# Reading a minibinder interface on an Mrr domain protein

The surface this binder covers is built from helices and the loops beside them. It offers a patch of hydrophobic side chains, a stretch of exposed backbone, and a rim rich in lysine and arginine. It belongs to a type IV restriction endonuclease Mrr domain-containing protein from the bacterial candidate phyla.

Target sequence: MQKVLSEREVRRAIRQWLFRNGWGRNCIEKETREQGVDMQVCHNRYSRYFLIETKGESSSASAKSQRETAFVYSLGQIITRMNVGKARYYYGLGLPASSASIAVRRIPWQVAKKLLLYVFSVDAKGKVKQFRWQDMKLAQSKKPTISLSK

Starting minibinder, 73 residues: YPRYLTREQLEQAMAIFVADLARRNGIEIPDSDLKAAARKARELGPDSNAELFKQFEELLSKYGLSFSDYGKN

Structure prediction before any mutation:
């Protein structure tokens, strides 16, 4: 029986992953002041920030459709929080693995590259994977009908 | 390592995303419409990312689409 991941569980798993990967140790000293963003963490060494919107799974009868569109809602939320021209920010969508796989295939890798956008996938066991624009490019280039272009 | 997101980059990313979403639904949005949506967003709220998102969703709606329709196909 597959566990339904709550948004809080997704957020907690990603925060733990970020902590192990060099983010968030100094956030107590630097308060998150961005309204409406689920998580904002600072890098342990550099003046850099990660802003991440998270979504959980639905257990309702419409869960399949929600999984297929959840990344679009979280993308809209993070776009409204983007800090144009100010400081070094990276942006993330934190999603259950089923929704993350859709996001990795459907968000054009050129968009992810331009927006400094990452996808964090959380599986039912709480394991986190980070997908970068290069990973999205690879996943999107595997379709047989995609022509080779530069 | 300064890297900053510019307004132009954000506008271009939104245009690429919206054009791709429409194409997946069999619709080719003219480049002039994409540029007009970005221009209108800038006029109505030059520092508003929410207005940028709103104008591109309004553009999609002209073609019977929204950002949420992606999962229905």
């Amino acid at each position: 029986m597959q566990k339904v991941l709550s948004e809080r569980e997704v957020r907690r798993a990603i925060r733990q992953w970020l902590f192990r990967n060099g983010w968030g140790r100094n956030c107590i000293e630097k308060e998150t002041r961005e309204q409406g963003v689920d998580m904002q963490v600072c890098h342990n060494r550099y003046s850099r920030y990660f802003l991440i919107e998270t979504k959980g799974e639905s257990s309702s009868a419409s869960a399949k459709s929600q999984r297929e569109t959840a990344f679009v809602y979280s993308l809209g939320q993070i776009i409204t929080r983007m800090n144009v021209g100010k400081a070094r920010y990276y942006y993330g969508l934190g999603l259950p693995a089923s929704s993350a796989s859709i996001a990795v295939r459907r968000i054009p890798w050129q968009v992810a590259k331009k927006l400094l956008l990452y996808v964090f996938s959380v599986d039912a066991k709480g394991k986190v994977k980070q997908f970068r624009w290069q990973d999205m490019k690879l996943a999107q280039s595997k379709k047989p009908t995609i022509s080779l272009s530069k | 390592y300064p890297r900053y997101l510019t307004r132009e980059q954000l506008e271009q990313a939104m245009a690429i995303f919206v054009a791709d979403l429409a194409r997946r639904n069999g619709i080719e949005i003219p480049d002039s419409d994409l540029k007009a949506a970005a221009r209108k967003a800038r006029e109505l709220g030059p520092d508003s990312n929410a207005e940028l998102f709103k104008q591109f969703e309004e553009l999609l709606s002209k073609y019977g689409l929204s950002f949420s329709d992606y999962g229905k196909n």

Nothing here was measured at the bench: both the structures and the outcomes are computed predictions.

In the starting model, the binder's N-terminal loop runs along target residues Gly85 to Arg88. Its first helix lies against target Pro108, Val111, Lys114 and Leu115, its third helix meets the target between Gly76 and Met82, and its tail reaches target Arg106. Each trial mutates the best design so far, the incumbent, and mutations carry forward only if the variant ranks higher.

## The third helix and the N-terminal loop

Problem: Does the M14Y/N49M variant gain or lose predicted affinity compared with the starting design?

Solution: It loses predicted affinity. Binder Met14 rests on target Ile79, while Asn49, in the third helix, hydrogen bonds to the target backbone at Ile79 and Met82. A methionine side chain cannot donate those bonds, and tyrosine may crowd Ile79. The variant cannot be placed reliably, so both explanations are inferences.

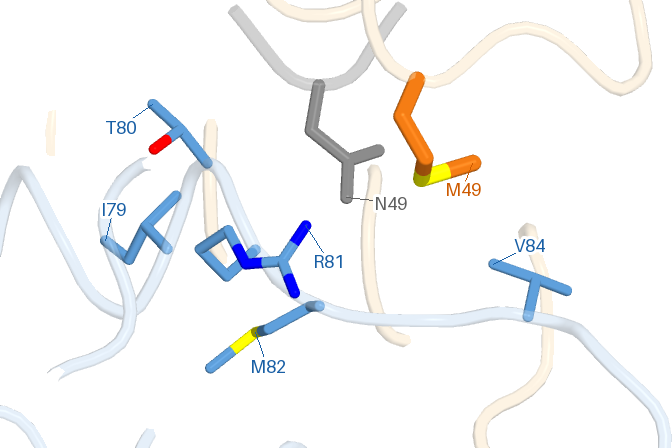
N49M beside target Ile79, Thr80 and Met82, with the old side chain gray, the new one orange and target residues blue. In every panel, a dashed line is a polar contact in that particular model; the text counts only contacts that most of the models share.

Problem: Could L5Q/N49E give the binder a tighter modelled hold?

Solution: No, a looser hold is predicted. Binder Leu5 normally nestles against target Met82 and Leu115, hydrophobic company that probably suits glutamine poorly. Glutamate at 49 has no amide to donate to backbone carbonyls. Where the new side chains settle is uncertain.

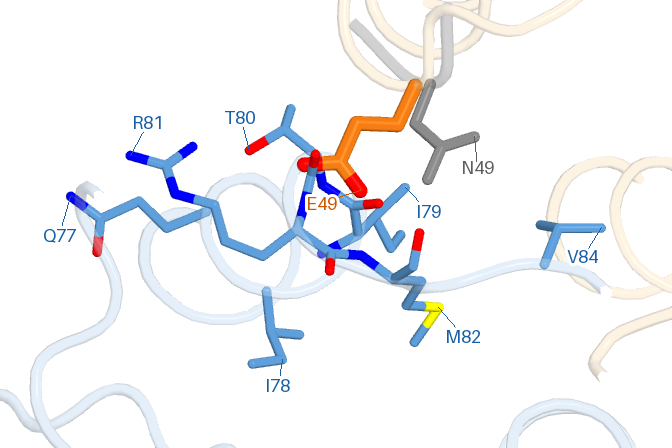
N49E, overlaid on the incumbent's pose, near target Ile79, Thr80 and Met82.

Problem: Would F53H/F67V be expected to bind less well than the incumbent?

Solution: Yes, less well, and the model finds no dependable arrangement. Binder Phe53 covers target Gly76, while Phe67 in the tail only grazes target Val72. Glycine leaves room on a helix surface for a broad ring, and the smaller, more polar histidine may fill it poorly.

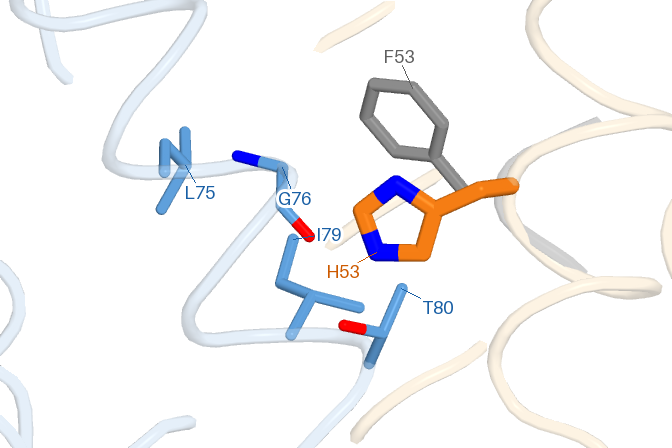
F53H, overlaid on the incumbent's pose, near target Gly76 and Ile79.

## The first helix and the flanking loops

Problem: Does L5W/Q12D do anything to predicted binding at all?

Solution: Yes, it weakens it in the model, leaving the pose unresolved. Tryptophan may be too bulky for binder Leu5's place by target Met82 and Leu115. In the first helix, Gln12 hydrogen bonds to target Lys114. Aspartate has a suitable charge for that partner but a shorter reach, and its own effect cannot be separated here.

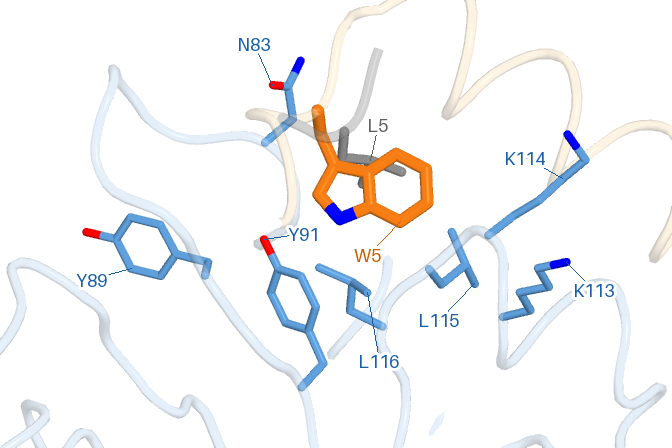
L5W with target Tyr89, Tyr91 and Leu115.

Problem: Should we expect R3A/D20P to boost binding?

Solution: No, expect a decline. Alanine removes most of the side chain that binder Arg3 lays against target Leu116. Binder Asp20 touches target Pro108 from within the first helix, which proline, lacking a backbone NH, could distort. No trustworthy pose is available to check either idea.

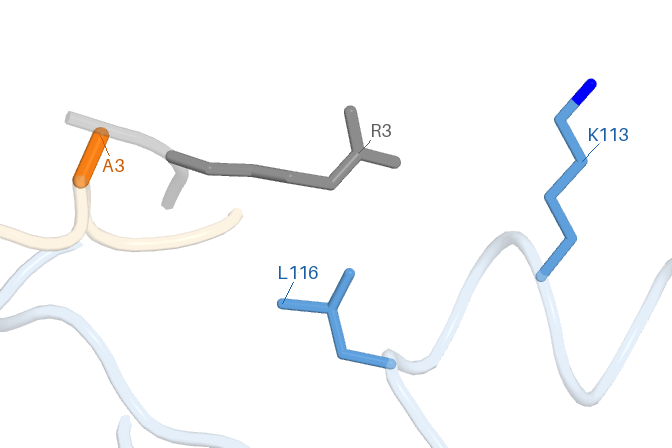
R3A, overlaid on the incumbent's pose, near target Lys113 and Leu116.

Problem: Is the computed effect of L5E/R24W on affinity positive, negative or null?

Solution: Negative, by prediction. Replacing binder Arg24 removes a positive charge close to target Arg106, which sounds helpful. But tryptophan adds bulk, and glutamate at 5 brings a charge to leucine's hydrophobic site. Either could outweigh the relief, though the new contacts are unknown.

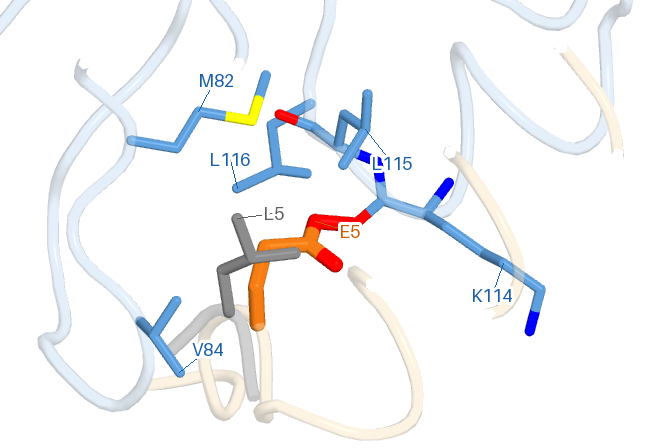
L5E with target Met82, Val84 and Leu115.

Problem: Does N49D/Y70F gain or lose modelled affinity against the incumbent?

Solution: It loses modelled affinity and has no clear placement. Aspartate keeps the shape of binder Asn49 but cannot donate its hydrogen bonds. Binder Tyr70, which lies against target Phe71, Val72 and Arg106, gives up only a hydroxyl. The missing amide is a plausible cause, although the two changes are not tested apart.

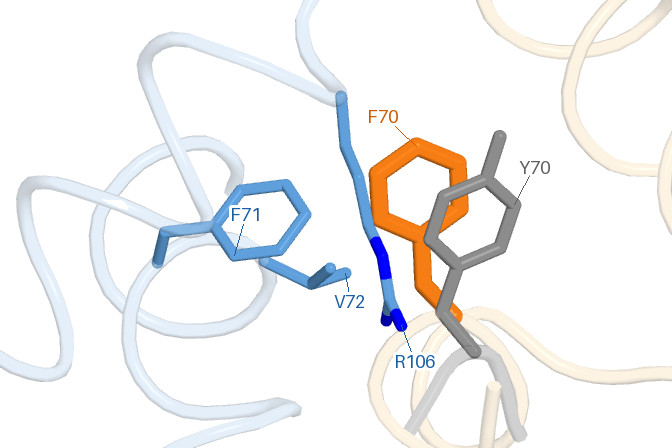
Y70F, overlaid on the incumbent's pose, near target Phe71, Val72 and Arg106.

Problem: Could T6F/R7L tighten the predicted hold?

Solution: No, the predicted hold loosens. Binder Thr6 and Arg7 sit where the loop enters the first helix, and both merely brush target Val84. Their hydrophobic replacements yield no reliable pose, and such faint contacts do not explain the loss.

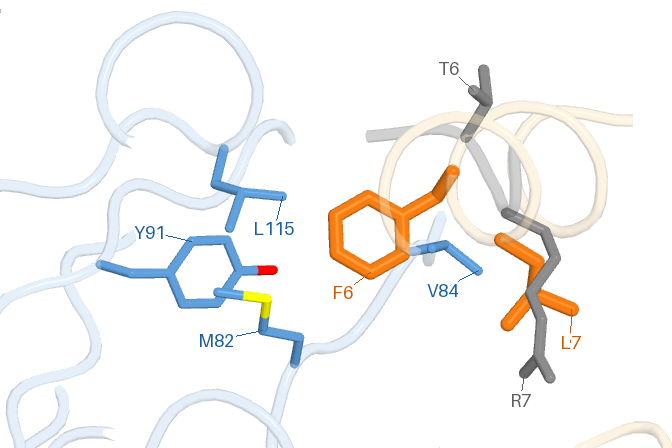
T6F/R7L with target Met82, Val84 and Leu115.

Problem: Would Y1F/L5S/I16A bind less well in the model?

Solution: Yes, weaker binding is predicted, with an uncertain pose. Binder Tyr1 bonds to target Arg88 through its backbone, which phenylalanine could also do. The other mutations shrink hydrophobic side chains: Leu5 against target Met82 and Leu115, and Ile16 against target Pro108, Val111 and Lys114. Lost packing seems the likelier explanation.

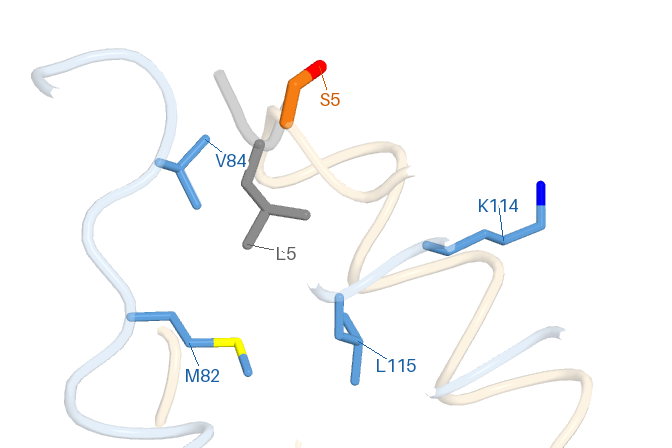
L5S, overlaid on the incumbent's pose, near target Met82 and Leu115.

## The target's central helix and basic rim

Problem: Does N49Y/A50G make any difference to computed binding?

Solution: Yes, computed binding weakens. Tyrosine is probably too large to reproduce binder Asn49's close bonds to the target backbone. Binder Ala50 has no lasting target contact, but glycine could make the third helix less stable. The model cannot settle where this variant sits.

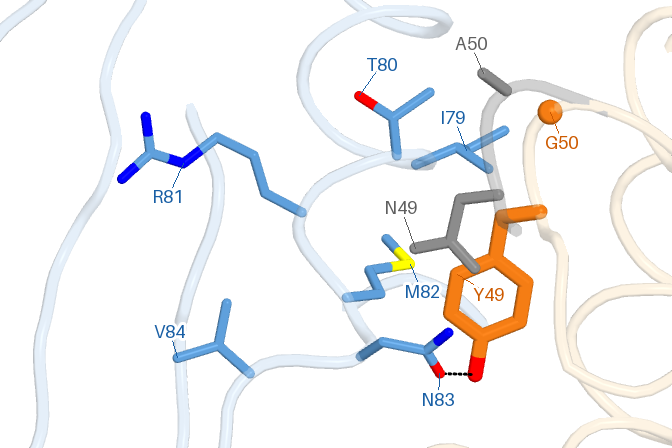
N49Y/A50G with target Ile79, Thr80 and Met82.

Problem: Should we expect stronger binding from R3H/F53Q?

Solution: No, a decline is expected. Histidine may not reach target Leu116 as binder Arg3 does, and glutamine at 53 removes the ring over target Gly76. The new geometry is unclear, but as with F53H, the result is consistent with a need for a large aromatic face there.

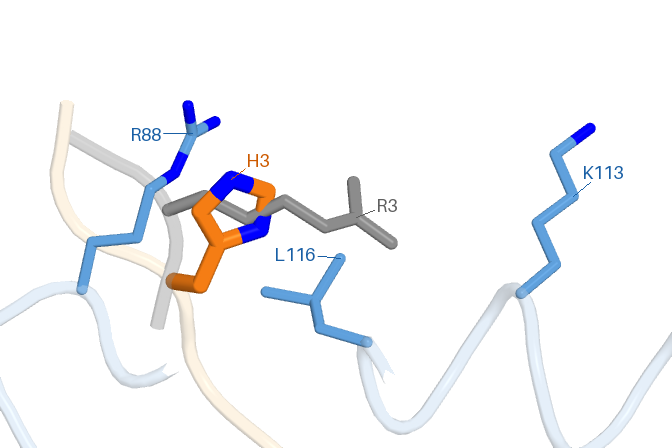
R3H with target Arg88, Lys113 and Leu116.

Problem: Is the predicted effect of Y4P/Q12E on affinity positive, negative or null?

Solution: Positive, and the predicted gain is large, so this becomes the incumbent. Binder Glu12 forms a salt bridge with target Lys114 where glutamine made a hydrogen bond. That lysine also gains contact with binder Gln9 and leaves Ile16. Binder Pro4 keeps tyrosine's contacts with target Gly85 and Lys86 but loses Ala87. Charge pairing and a stiffer loop may both contribute.

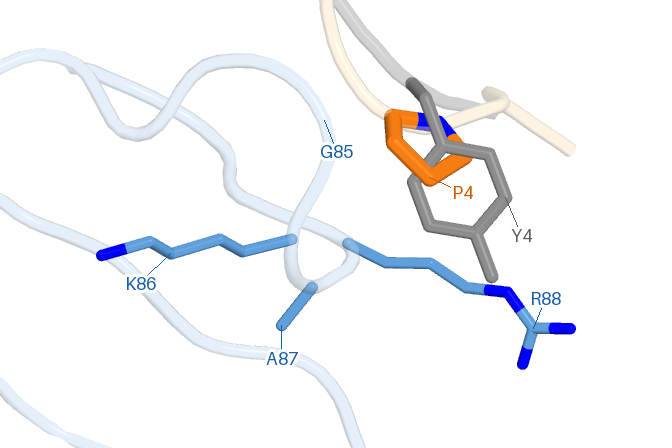
Y4P with target Gly85, Lys86 and Ala87.

Problem: Does M14Q/K72Y gain or lose predicted affinity against this incumbent?

Solution: It loses a great deal of predicted affinity, and no convincing pose remains. Glutamine puts a polar amide where binder Met14 meets the hydrophobic target Ile79. Binder Lys72 bonds to target Arg106 through its backbone, so that contact says little about what tyrosine costs.

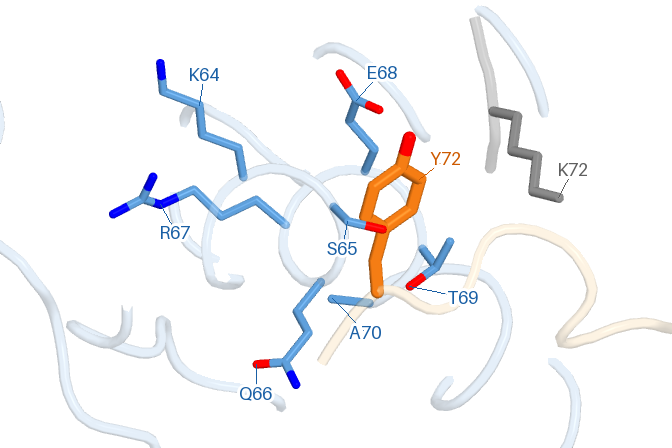
K72Y, overlaid on the incumbent's pose, near target Lys64, Ser65 and Glu68.

Problem: Could F53Y/F67Y give a tighter hold in the model?

Solution: Yes, a tighter hold is predicted, and both mutations carry forward. Binder Tyr53 still covers target Gly76 and now reaches Ile79 too. Unlike histidine or glutamine, it preserves the six-membered ring and extends it, which may explain the difference. Binder Tyr67, like the phenylalanine before it, only skims target Val72, though it could still contribute.

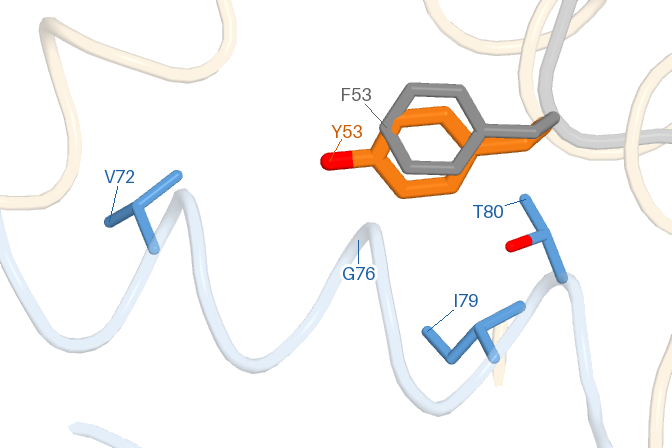
F53Y with target Val72, Gly76 and Ile79.

Problem: Would L10F/N49Q be predicted to bind less well than the incumbent?

Solution: Yes, predicted binding is far weaker. Binder Phe10 presses against target Ile79, Met82, Val84 and Leu115, which leucine hardly reached. Binder Gln49 keeps the backbone bond to target Met82 but loses the one to Ile79, and binder Tyr1 slips off target Arg88. More contact need not mean a better fit: the ring may crowd the patch, and the longer amide may sit out of register.

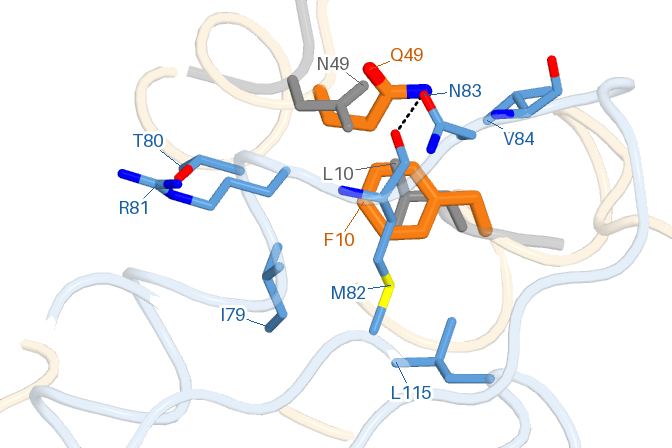
L10F/N49Q with target Ile79, Met82, Val84 and Leu115.

## The edges of the interface

Problem: Does Y1E/P4Y/N49I change predicted binding at all?

Solution: Yes, it is predicted to weaken it. Binder Glu1 gives up tyrosine's contacts with target Arg48 and Arg88. The restored Tyr4 touches target Lys86 and Ala87 instead of Gly85, and binder Pro2 leaves target Tyr90 and Leu116. Binder Ile49 fits against target Ile79, Thr80, Met82 and Val84 without asparagine's hydrogen bonds, suggesting that packing alone is a poor substitute, although the loop changes may share the blame.

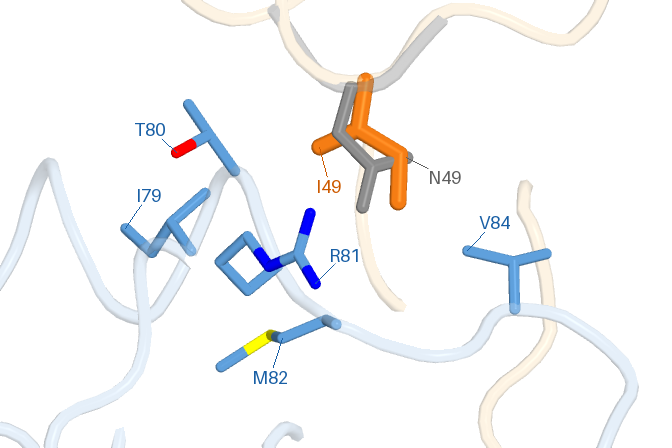
N49I with target Ile79, Thr80, Met82 and Val84.

Problem: Should we expect Y1Q/G71S to boost binding?

Solution: No, expect about the same, so the incumbent stays. Binder Gln1 trades tyrosine's packing for a hydrogen bond to target Arg88. Binder Ser71 touches target Thr69 but loses glycine's backbone bond to target Arg106. These exchanges may cancel, or neither may matter much.

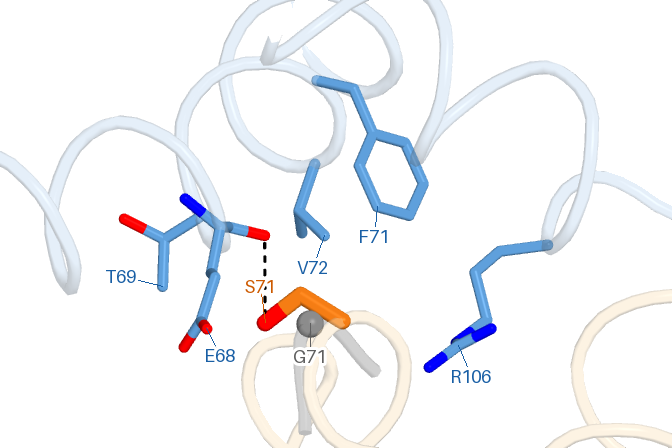
G71S with target Glu68, Thr69 and Arg106.

Problem: Is the modelled effect of P4E/R23K on affinity positive, negative or null?

Solution: Positive in the model, and both mutations are kept. Binder Glu4 touches target Lys86 as well as Gly85, proline's sole partner in the incumbent. Nearby, binder Pro2 gains contact with target Arg48 and a backbone bond to Arg88, while binder Leu5 exchanges target Leu115 for Val84. An acid plausibly suits this basic loop, though no salt bridge appears. Neither arginine nor lysine at binder position 23 makes steady target contact, so any effect there is probably indirect.

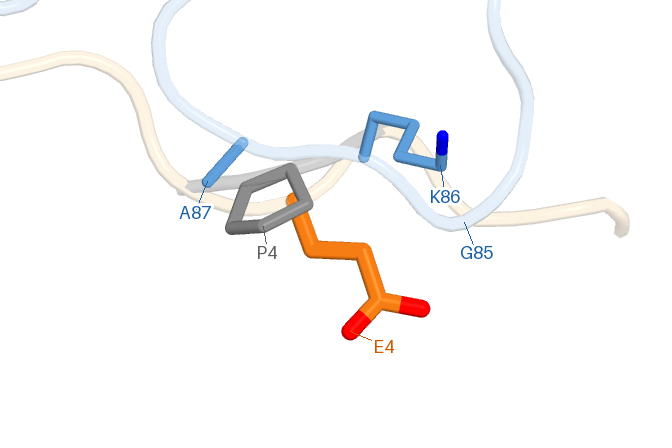
P4E with target Gly85, Lys86 and Ala87.

Problem: Does Y1G/Y70R/G71D gain or lose predicted affinity against the incumbent?

Solution: It gains predicted affinity and takes over. Binder Arg70 leaves tyrosine's partners, target Phe71 and Arg106, for target Ser65 and Glu68, where its positive charge may be welcome. Binder Asp71 loses glycine's backbone bond to Arg106, and Gly1 scarcely reaches target Arg48. Elsewhere, binder Glu4, Leu10 and Phe17 gain contacts with target Ala87, Ile79 and Pro108, respectively. The benefit may come from the whole binder settling differently, and no single mutation can claim it.

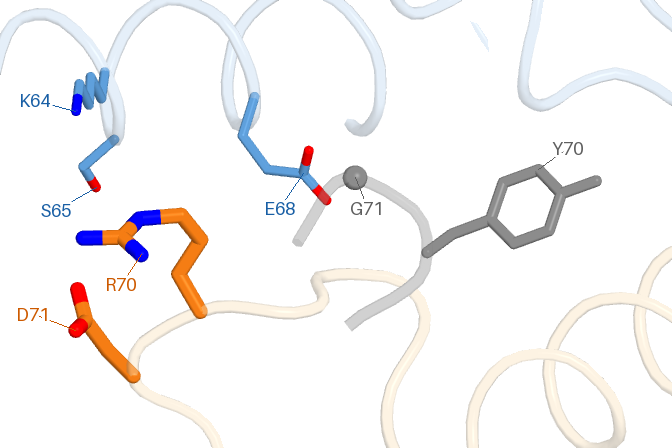
Y70R/G71D near target Lys64, Ser65 and Glu68, with the old binder overlaid on the new pose.

## What this surface wants

The best design of the series ranks far above the start and differs from it by Y1G/Y4E/Q12E/R23K/F53Y/F67Y/Y70R/G71D.

Final sequence: GPRELTREQLEEAMAIFVADLAKRNGIEIPDSDLKAAARKARELGPDSNAELYKQFEELLSKYGLSYSDRDKN

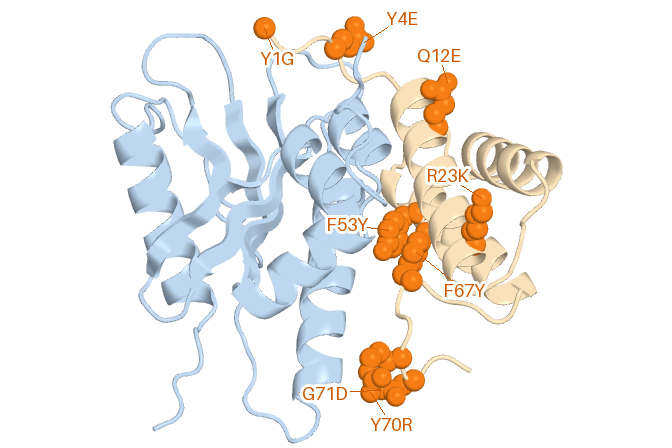
The whole final complex, with the target pale blue, the binder pale orange and side chains that differ from the start as orange spheres.

Because every trial changes several residues, preferences at single positions remain inferences. At the center, the predictions favor a fitted hydrophobic surface: binder Leu5, Leu10, Ala13, Met14, Ile16 and Phe17 against target Leu75, Ile79, Met82, Val84, Pro108, Val111 and Leu115. Beside it, they favor Asn49, whose short amide bonds to the target backbone, and a large aromatic residue at 53 over target Gly76, with tyrosine in the best designs.

At the rim, the predictions favor glutamate at binder position 12 to pair with target Lys114, glutamate at 4 beside target Lys86, and an N-terminal loop that bonds backbone to backbone with the target. Position 1 accepts varied side chains. The tail can rearrange too, with binder Arg70 beside target Glu68 and binder Asp69 forming a salt bridge with target Arg106.

The changes to avoid, on these predictions, are replacing Asn49, putting polar or oversized residues at 5 and 14, enlarging Leu10, trimming Ile16, removing the six-membered ring at 53, and placing proline or glycine within the contacting helices.